Engineer: The target is preprotein translocase subunit SecB from Acinetobacter.

Target sequence: MSKISHNLQSAISNLEIKNIFINSSVAQHLGGDPLLSDYEEASINLKHRVKKSVVLSDAEDKARLVRIYIDFGVEWKESQSHELLSNIDVEYVLEYSLKKDLPQECIDEFALKNSTIHVWPYWREYLSSICERLNLPKLMLPTMQLTHHSRKADK

Starting binder: MRYTFIIRDEGSEQVYSVDLEDDVDPNEVGLRMLIAARQLVLRSSRFGEERRILLRVVREDGSVKLEVTIELGN

Modelled complex:
């Protein structure tokens, strides 16, 4: 089991989540029809990408805010033809305040390893709601825990 | 009922056959396994890395109940 790096620990100590919002979203039927197509047997492709970390500075070039951009998506594909039946895609922006300047590599490690847990409940709820609105079978993602976070809690 | 769970990551494959009580949803069990596998992959992630993890939940008669791939990118 790996321990939290100095970079990650520094970012955890100095980044505080302030806001989460959707930057863009698409939800659509493509080749599929919720009545006629077999979504129960469809192959499901879940997508998750930590796209980038952006530092925003004030007028004195002091870093004040970090934005982390995270994409989630789902594709339903017909089991035999692999035709895309429906998709949901969303880009979230997570905004963090900075307590002090940090090297970009610290912020990047935080984005890759920690940020998703902050937005995961938003994605779980969004996906569940949009499946209902698209008249698709419920797709209920499990809750998420950070593996290294759980191990650190014991220490 | 007996279900088989297959988790495939980069050419490695884990196979679990489990008897589940009637009130347990095999899809939920499989998805928890998939998310746990994702957490392990994230330990070594770098920007620019892409990984794919496959889950299959297979019924006793060999038919596929659920097939899910998660694509992880940066």
């Amino acid at each position: 089991m790996s321990k939290i790096s100095h970079n990650l620990q520094s970012a955890i100590s100095n980044l505080e989540i302030k806001n989460i919002f959707i930057n863009s979203s698409v939800a659509q039927h493509l080749g599929g029809d919720p009545l006629l197509s077999d979504y129960e047997e469809a192959s499901i492709n879940l997508k998750h990408r930590v796209k980038k970390s952006v530092v925003l500075s004030d007028a004195e070039d002091k870093a004040r805010l970090v934005r982390i951009y995270i994409d989630f998506g789902v594709e339903w594909k017909e089991s035999q033809s692999h035709e895309l039946l429906s998709n949901i895609d969303v880009e979230y922006v997570l905004e963090y305040s900075l307590k002090k300047d940090l090297p970009q590599e610290c912020i990047d490690e935080f984005a890759l390893k920690n940020s998703t847990i902050h937005v995961w409940p938003y994605w779980r709820e969004y996906l569940s709601s949009i499946c209902e609105r698209l008249n698709l079978p419920k797709l209920m993602l499990p809750t998420m825990q950070l593996t290294h976070h759980s191990r650190k809690a014991d220490k | 009922m007996r279900y088989t769970f297959i988790i495939r990551d980069e050419g490695s494959e884990q196979v679990y056959s489990v008897d589940l009580e009637d009130d347990v949803d095999p899809n939920e069990v499989g998805l928890r396994m998939l998310i746990a596998a994702r957490q392990l992959v994230l330990r070594s992630s770098r920007f620019g890395e892409e990984r794919r993890i496959l889950l299959r939940v297979v019924r006793e008669d060999g038919s596929v109940k659920l097939e899910v791939t998660i694509e992880l990118g940066n």

Analyst: All structures and binding outcomes here come from computation, not measurement.

Engineer: Binder Glu50 forms a salt bridge with target Arg49, while binder Asn27 has no stable contact. Does Asn27Ser + Glu50Arg give better affinity than the starting binder has?

Analyst: No, poorer predicted affinity, so the start remains the working design. Neither new residue holds on to the target. Replacing the salt bridge with a like charge is the likely cost, though the mutations are not separated.

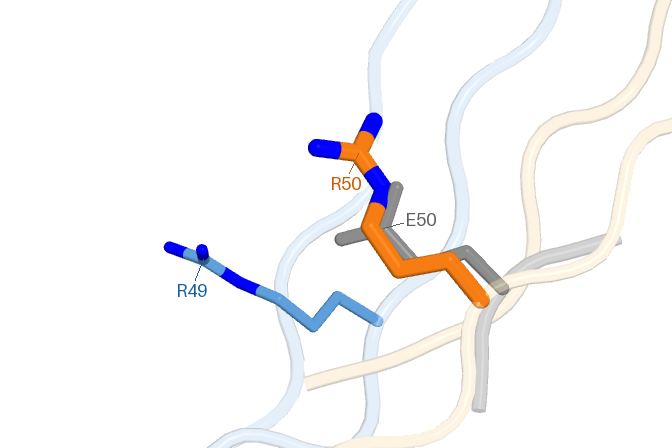
Binder Glu50Arg beside target Arg49, with the old side chain gray, the new one orange and the target blue. Dashes in these pictures mark polar contacts in a single prediction; the text goes by what most predictions agree on, which may be fewer bonds.

Engineer: Binder Glu67 and Glu71 hydrogen-bond to target Ser43 and Asn45, respectively. Is binding up, down or flat after Glu67Arg + Glu71Asp?

Analyst: Down, in the prediction. The binder strand still pairs with the target's backbone, but both side-chain bonds and the packing on Asn45 disappear. Side chains apparently add to what strand pairing provides.

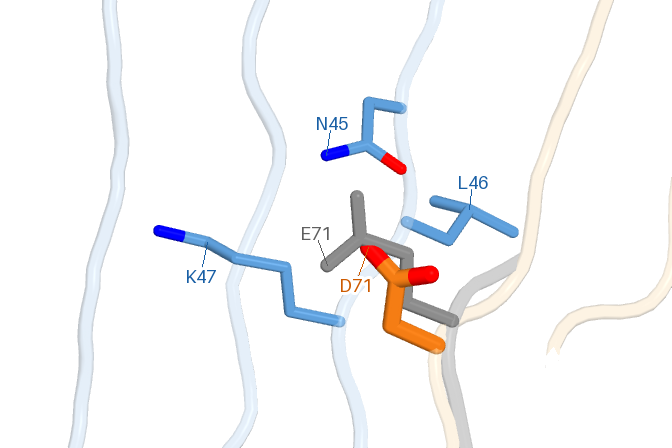
Binder Glu71Asp with target Asn45, Leu46 and Lys47.

Engineer: Phe47, in a binder loop, rests against target Val50, Asp108 and Leu112. Would Phe47Glu be worth keeping?

Analyst: No, predicted binding declines. The binder shifts, placing Glu47 near the like charge of target Glu105. Some new contacts form, but the hydrogen bonds to target Ser43 and Asn45 go. A carboxylate probably suits this greasy, partly acidic patch poorly.

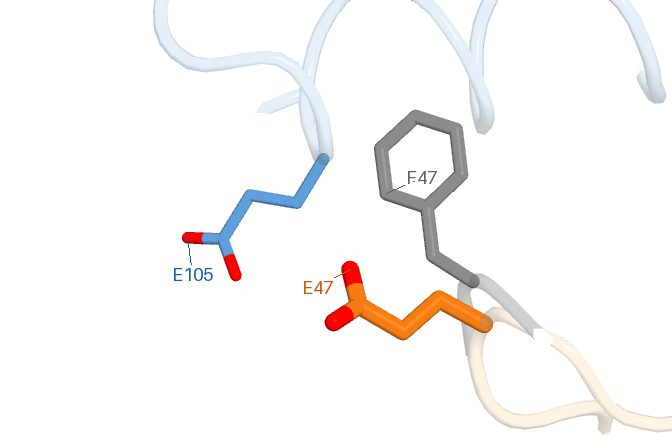
Binder Phe47Glu near target Glu105, with the old binder laid onto the new pose.

Engineer: Binder Leu31 lies against target Pro142, and binder Glu71 bonds to target Asn45. How is binding affected by Leu31Trp + Glu71Arg?

Analyst: Very negatively, as modelled. No reliable bound arrangement emerges, so there are no new contacts to read. Tryptophan may be too bulky, or arginine may disturb the strand's contacts.

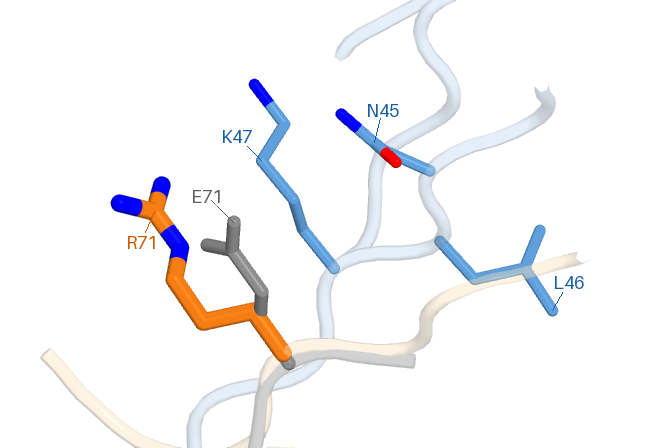
Binder Glu71Arg with target Asn45, Leu46 and Lys47.

Engineer: Leu42, on the binder helix, only grazes target Leu112 and Lys113. How does the Leu42Ile variant bind compared with the working design?

Analyst: It is predicted to bind more tightly and becomes the working design. Ile42 settles against target Lys113. The side chain is the same size, so moving its branch nearer the backbone probably improves the fit.

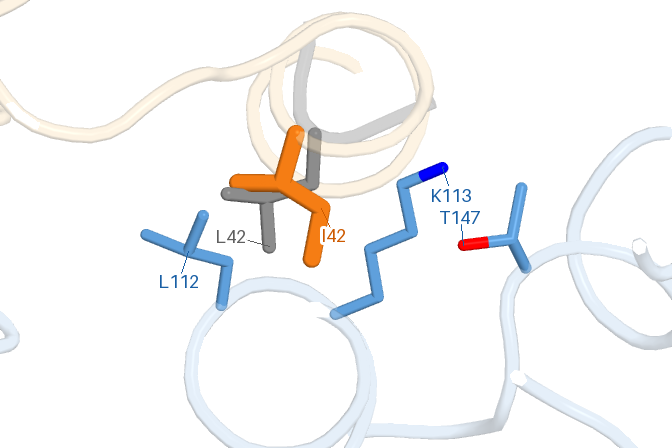
Binder Leu42Ile with target Leu112, Lys113 and Thr147.

Engineer: Is Leu31Met + Phe47Asn + Val68Ile + Thr69Phe deleterious? Binder Leu31 touches target Pro142, and binder Phe47 covers target Val50, Lys52, Asp108 and Leu112. Binder Val68 and Thr69 meet target Ile44 and Leu46, through packing and backbone bonds respectively.

Analyst: Yes, it is predicted to be severely deleterious. The binder cannot be placed with confidence. Disturbing the helix, loop and strand together may be too much, but no single mutation can be blamed.

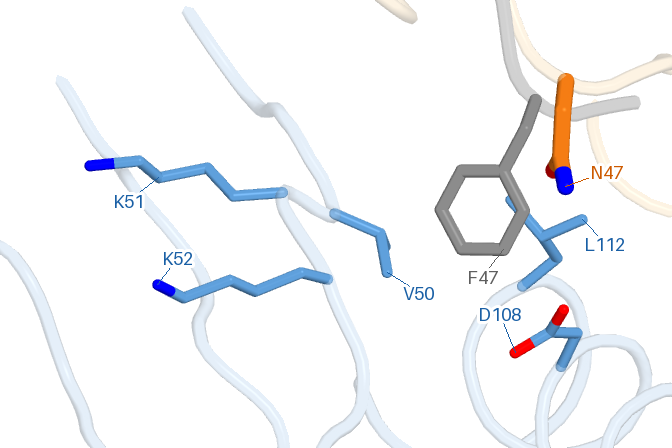
Binder Phe47Asn near target Val50, Lys52, Asp108 and Leu112, with the variant laid onto the earlier pose.

Engineer: Binder Ile35 nestles among target Trp120, Pro142 and Met144. Does Ile35His give better affinity?

Analyst: No, poorer computed affinity. His35 still touches Trp120 and Pro142, but both it and binder Arg38 lose target Met144. A flat, polar ring likely fills this hydrophobic site less well than isoleucine.

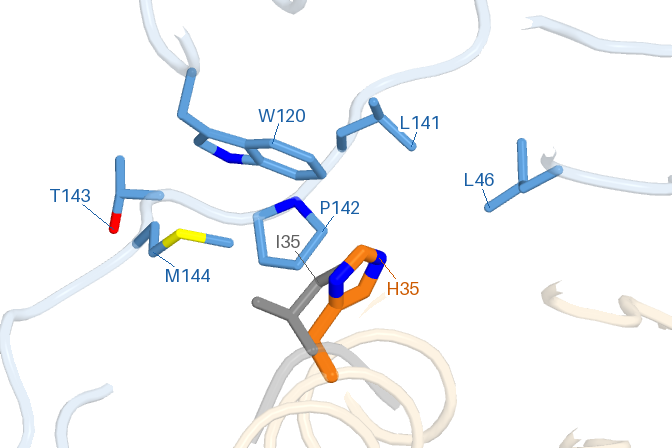
Binder Ile35His with target Trp120, Pro142 and Met144.

Engineer: Binder Gln39 touches target Met144 and bonds to the backbone of target Gln145. Binder Arg43 touches target Thr147, and its backbone bonds to target Lys113. Up, down or flat after Gln39Val + Arg43Met?

Analyst: Predicted binding is up, and both mutations carry forward. Val39 lies against target Met144 and Leu146, Met43 against target Lys113, and binder Ile42 gains target Leu112. Broader nonpolar packing plausibly outweighs the lost hydrogen bonds, though the credit belongs to the pair.

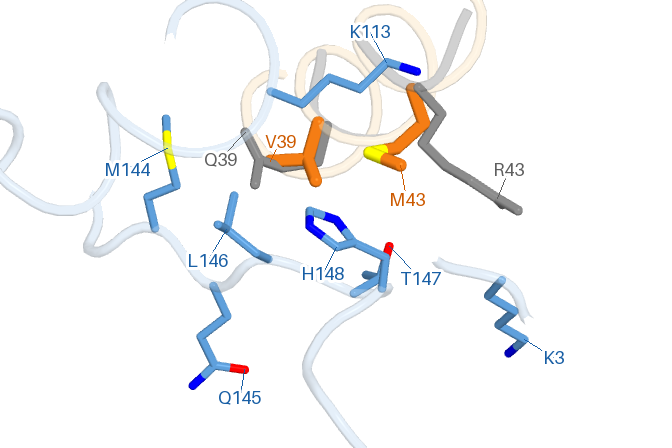
Binder Gln39Val + Arg43Met with target Lys113, Met144, Gln145, Leu146 and Thr147.

Engineer: Would Arg38Tyr + Leu40Ala + Glu71Asp + Gly73Leu be worth keeping? Binder Arg38 contacts target His48, Thr116 and Met144, and binder Leu40 brushes target Thr147. Binder Glu71 bonds to target Asn45, while binder Gly73 pairs with the target backbone at His48 and Val50.

Analyst: Yes, modelled binding improves, and all four join the working design. Tyr38 bonds to and leans on target His48, Leu73 covers target Lys47 and Arg49, and Ala40 has no lasting contact. Asp71 holds target Asn45 this time, joined by binder Thr69. Binder Ile42 trades target Leu112 for His48 and Met144. Added packing along the target strand may explain the gain, but no mutation is isolated.

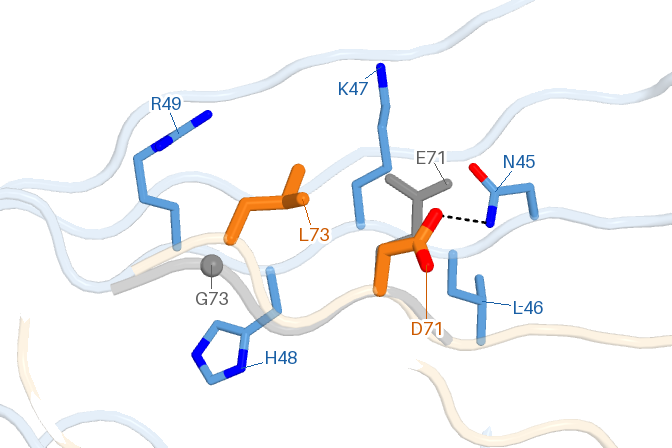
Binder Glu71Asp + Gly73Leu along target Asn45 through Arg49.

Engineer: Binder Ser45 and Arg52 only skim target Leu112 and Asn45, respectively. How is binding affected by Ser45Val + Arg52Leu?

Analyst: Negatively, by prediction. Val45 reaches Leu112, while Leu52 makes no stable contact. Binder Phe47 loses that same Leu112, and binder Ile42 loses target Met144, so the new contact may displace more useful ones.

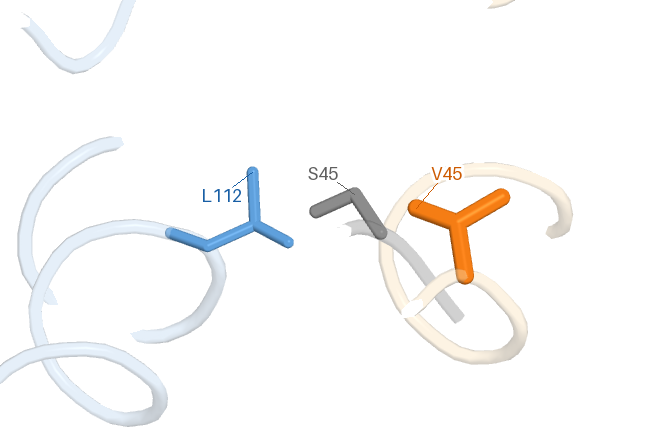
Binder Ser45Val beside target Leu112.

Engineer: Binder Phe47 sits on target Val50, Asp108 and Leu112, and binder Asn74 bonds to the backbone of that valine. How does the Phe47Asn + Asn74Tyr variant compare?

Analyst: It is expected to bind about as the working design does, and is not adopted. Asn47 keeps only Asp108, and the Tyr74 backbone bonds to target Arg49 in place of binder Leu73. Binder Ile42 loses some packing, but binder Leu72 picks up target Leu112, which may offset the missing ring.

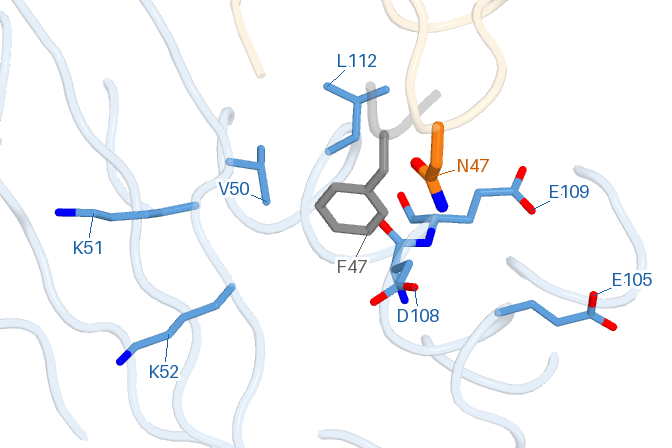
Binder Phe47Asn with target Val50, Asp108 and Leu112.

Engineer: Is Leu31Gly deleterious, given that the binder's leucine rests on target Pro142?

Analyst: Yes, strongly so in the prediction, with no dependable placement of the binder. Glycine removes the side chain and tends to loosen helices, and either effect could be responsible.

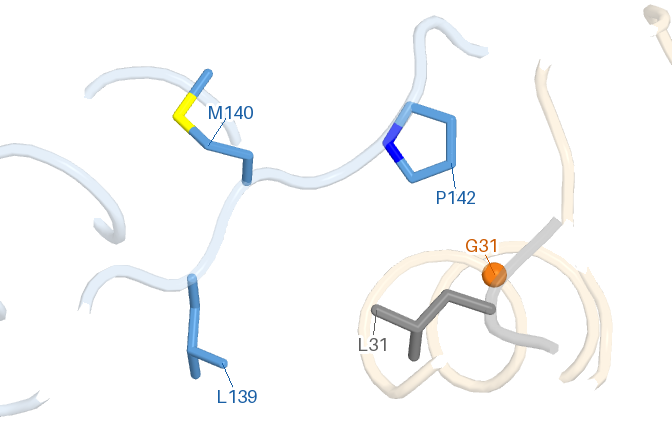
Binder Leu31Gly with target Leu139, Met140 and Pro142.

Engineer: At that same contact with target Pro142, does Leu31Val give better affinity than the working design has?

Analyst: No, poorer predicted affinity. Val31 still touches Pro142, but binder Ile35 loses target Met144, and binder Glu67 loses its bond to target Ser43. The shorter side chain may seat the helix less well.

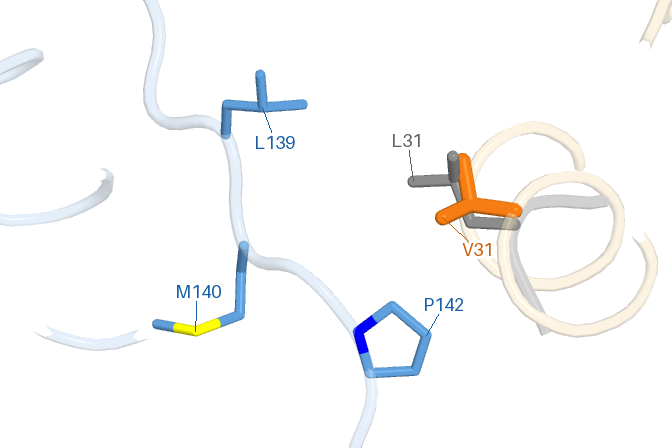
Binder Leu31Val with target Leu139, Met140 and Pro142.

Engineer: Binder Thr69 pairs with the target backbone at Ile44 and Leu46 and hydrogen-bonds to target Asn45. Up, down or flat after Thr69Phe?

Analyst: Flat, as computed, so threonine stays. Phe69 preserves the pairing and lies against Asn45 instead of bonding to it. This position seems to contribute mainly through its backbone.

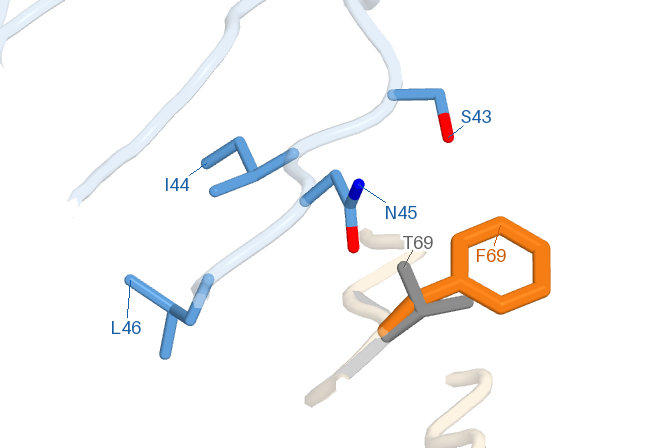
Binder Thr69Phe along target Ser43 through Leu46.

Engineer: Binder Leu31 touches target Pro142, and binder Tyr38 engages target His48. Would Leu31Phe + Tyr38Arg be worth keeping?

Analyst: No, predicted binding declines. Phe31 reaches target Leu139, Leu141 and Pro142, while Arg38 contacts target His48, Thr116 and Met144. Binder Ile42 gains target Leu112 but loses His48, Lys113 and Met144. The local gains may come at the expense of fit farther along the helix.

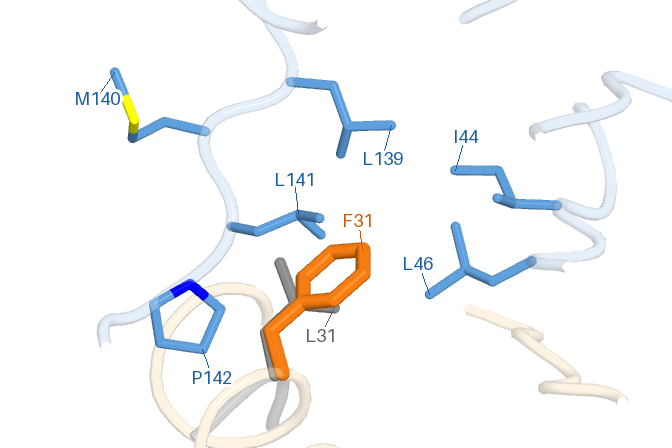
Binder Leu31Phe with target Leu139, Leu141 and Pro142.

Engineer: Binder Val39 touches target Met144, and binder Asn74 bonds to the backbone of target Val50. How is binding affected by Val39Ala + Asn74Tyr?

Analyst: Negatively, in the model. Ala39 retains Met144, and Tyr74 contacts target His48, Val50 and Leu112, while binder Leu73 loses target Lys47. Alanine may bury too little surface, but the contacts do not clearly explain the decline.

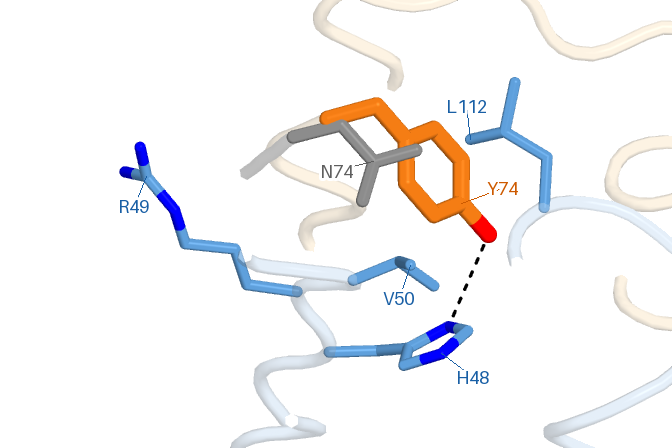
Binder Asn74Tyr with target His48, Arg49, Val50 and Leu112.

Engineer: Neither Glu28 on the binder's helix nor Leu54 in its sheet touches the target consistently. How does the Glu28Gln + Leu54His variant bind?

Analyst: More tightly than the working design, by prediction, so both mutations are kept. Gln28 hydrogen-bonds to the backbone of target Met140, while His54 has no stable contact. An amide can donate a hydrogen bond where a carboxylate cannot, a plausible reason, although His54 could contribute indirectly.

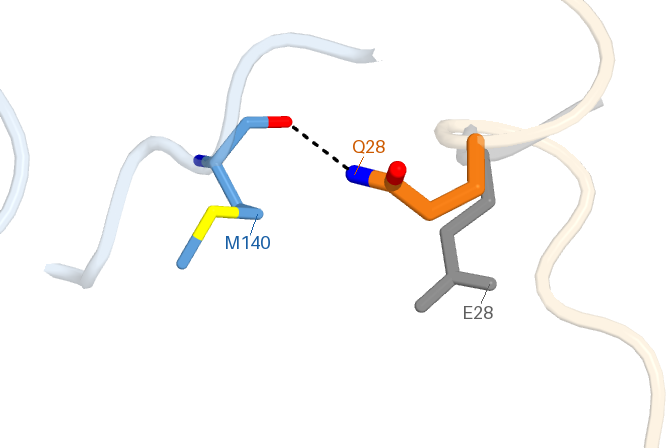
Binder Glu28Gln beside target Met140.

Engineer: Binder Val39 now lies against target Met144 and Leu146. Is Val39Glu deleterious?

Analyst: No, it is predicted to be neutral, and valine stays. Glu39 touches target Met144 and Gln145 and bonds to the latter's backbone, perhaps making up for the loss of Leu146.

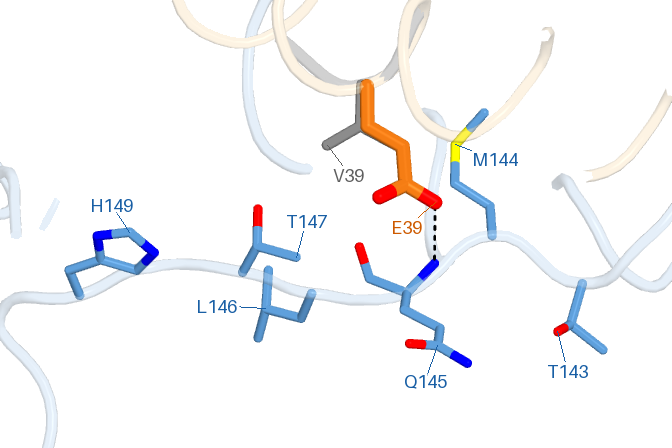
Binder Val39Glu with target Met144, Gln145 and Leu146.

Engineer: Binder Asp71 bonds to target Asn45, and binder Leu73 covers target Lys47 and Arg49. Does Asp71Arg + Leu73Val give better affinity?

Analyst: No, poorer modelled affinity. Strand pairing survives, but Arg71 and binder Thr69 make no bond to Asn45, and Val73 loses Lys47 and Arg49. Binder Tyr38 does gain target Trp120 and Met144. Valine's shorter reach and a positive charge beside a basic stretch of target could both hurt.

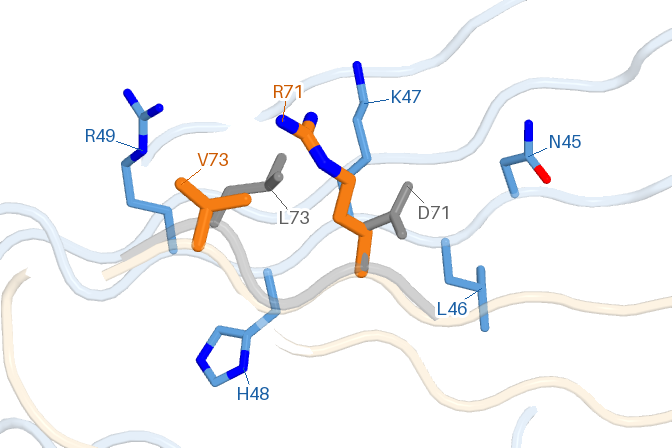
Binder Asp71Arg + Leu73Val along target Asn45 through Arg49.

Engineer: Which design comes out best overall?

Analyst: The one carrying Glu28Gln + Arg38Tyr + Gln39Val + Leu40Ala + Leu42Ile + Arg43Met + Leu54His + Glu71Asp + Gly73Leu. It is predicted to bind far better than the start, with a confidently modelled interface.

Final binder: MRYTFIIRDEGSEQVYSVDLEDDVDPNQVGLRMLIAAYVAVIMSSRFGEERRIHLRVVREDGSVKLEVTIDLLN

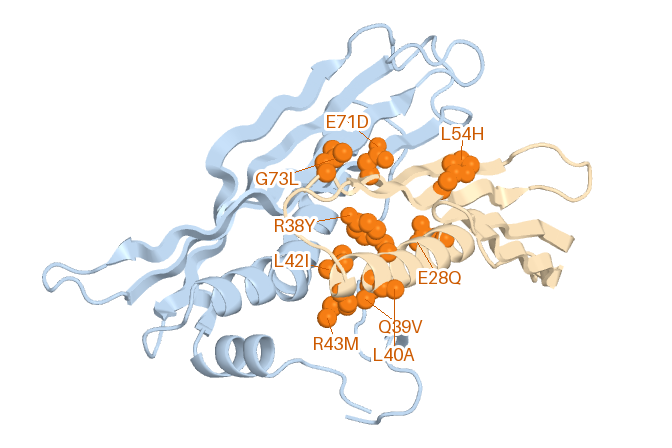
The whole final complex, with the target pale blue, the binder pale orange and side chains that differ from the start as orange spheres.

Engineer: What does this target want from a binder?

Analyst: The predictions favor a largely nonpolar helix face beside a paired strand. On the binder helix, they favor leucine at 31 against target Pro142, isoleucine at 35 among target Trp120, Pro142 and Met144, and isoleucine at 42 against target Lys113. Single mutations support each of these. Binder Gln28, Tyr38 and Met43 are favored only as parts of combinations, and position 39 accepts valine or glutamate.

Binder residues 67 to 73 pair with the target backbone from Ile44 to His48. The favored strand has acidic side chains at 67 and 71 for target Ser43 and Asn45, and ends in a leucine that reaches target Lys47 and Arg49. Binder position 69 takes threonine or phenylalanine.

The predictions argue against shrinking binder Leu31, or placing histidine at 35 or glutamate at 47. Aromatic residues at 31 and arginine at 50, 67 or 71 also look best avoided, though that evidence comes only from combined mutations.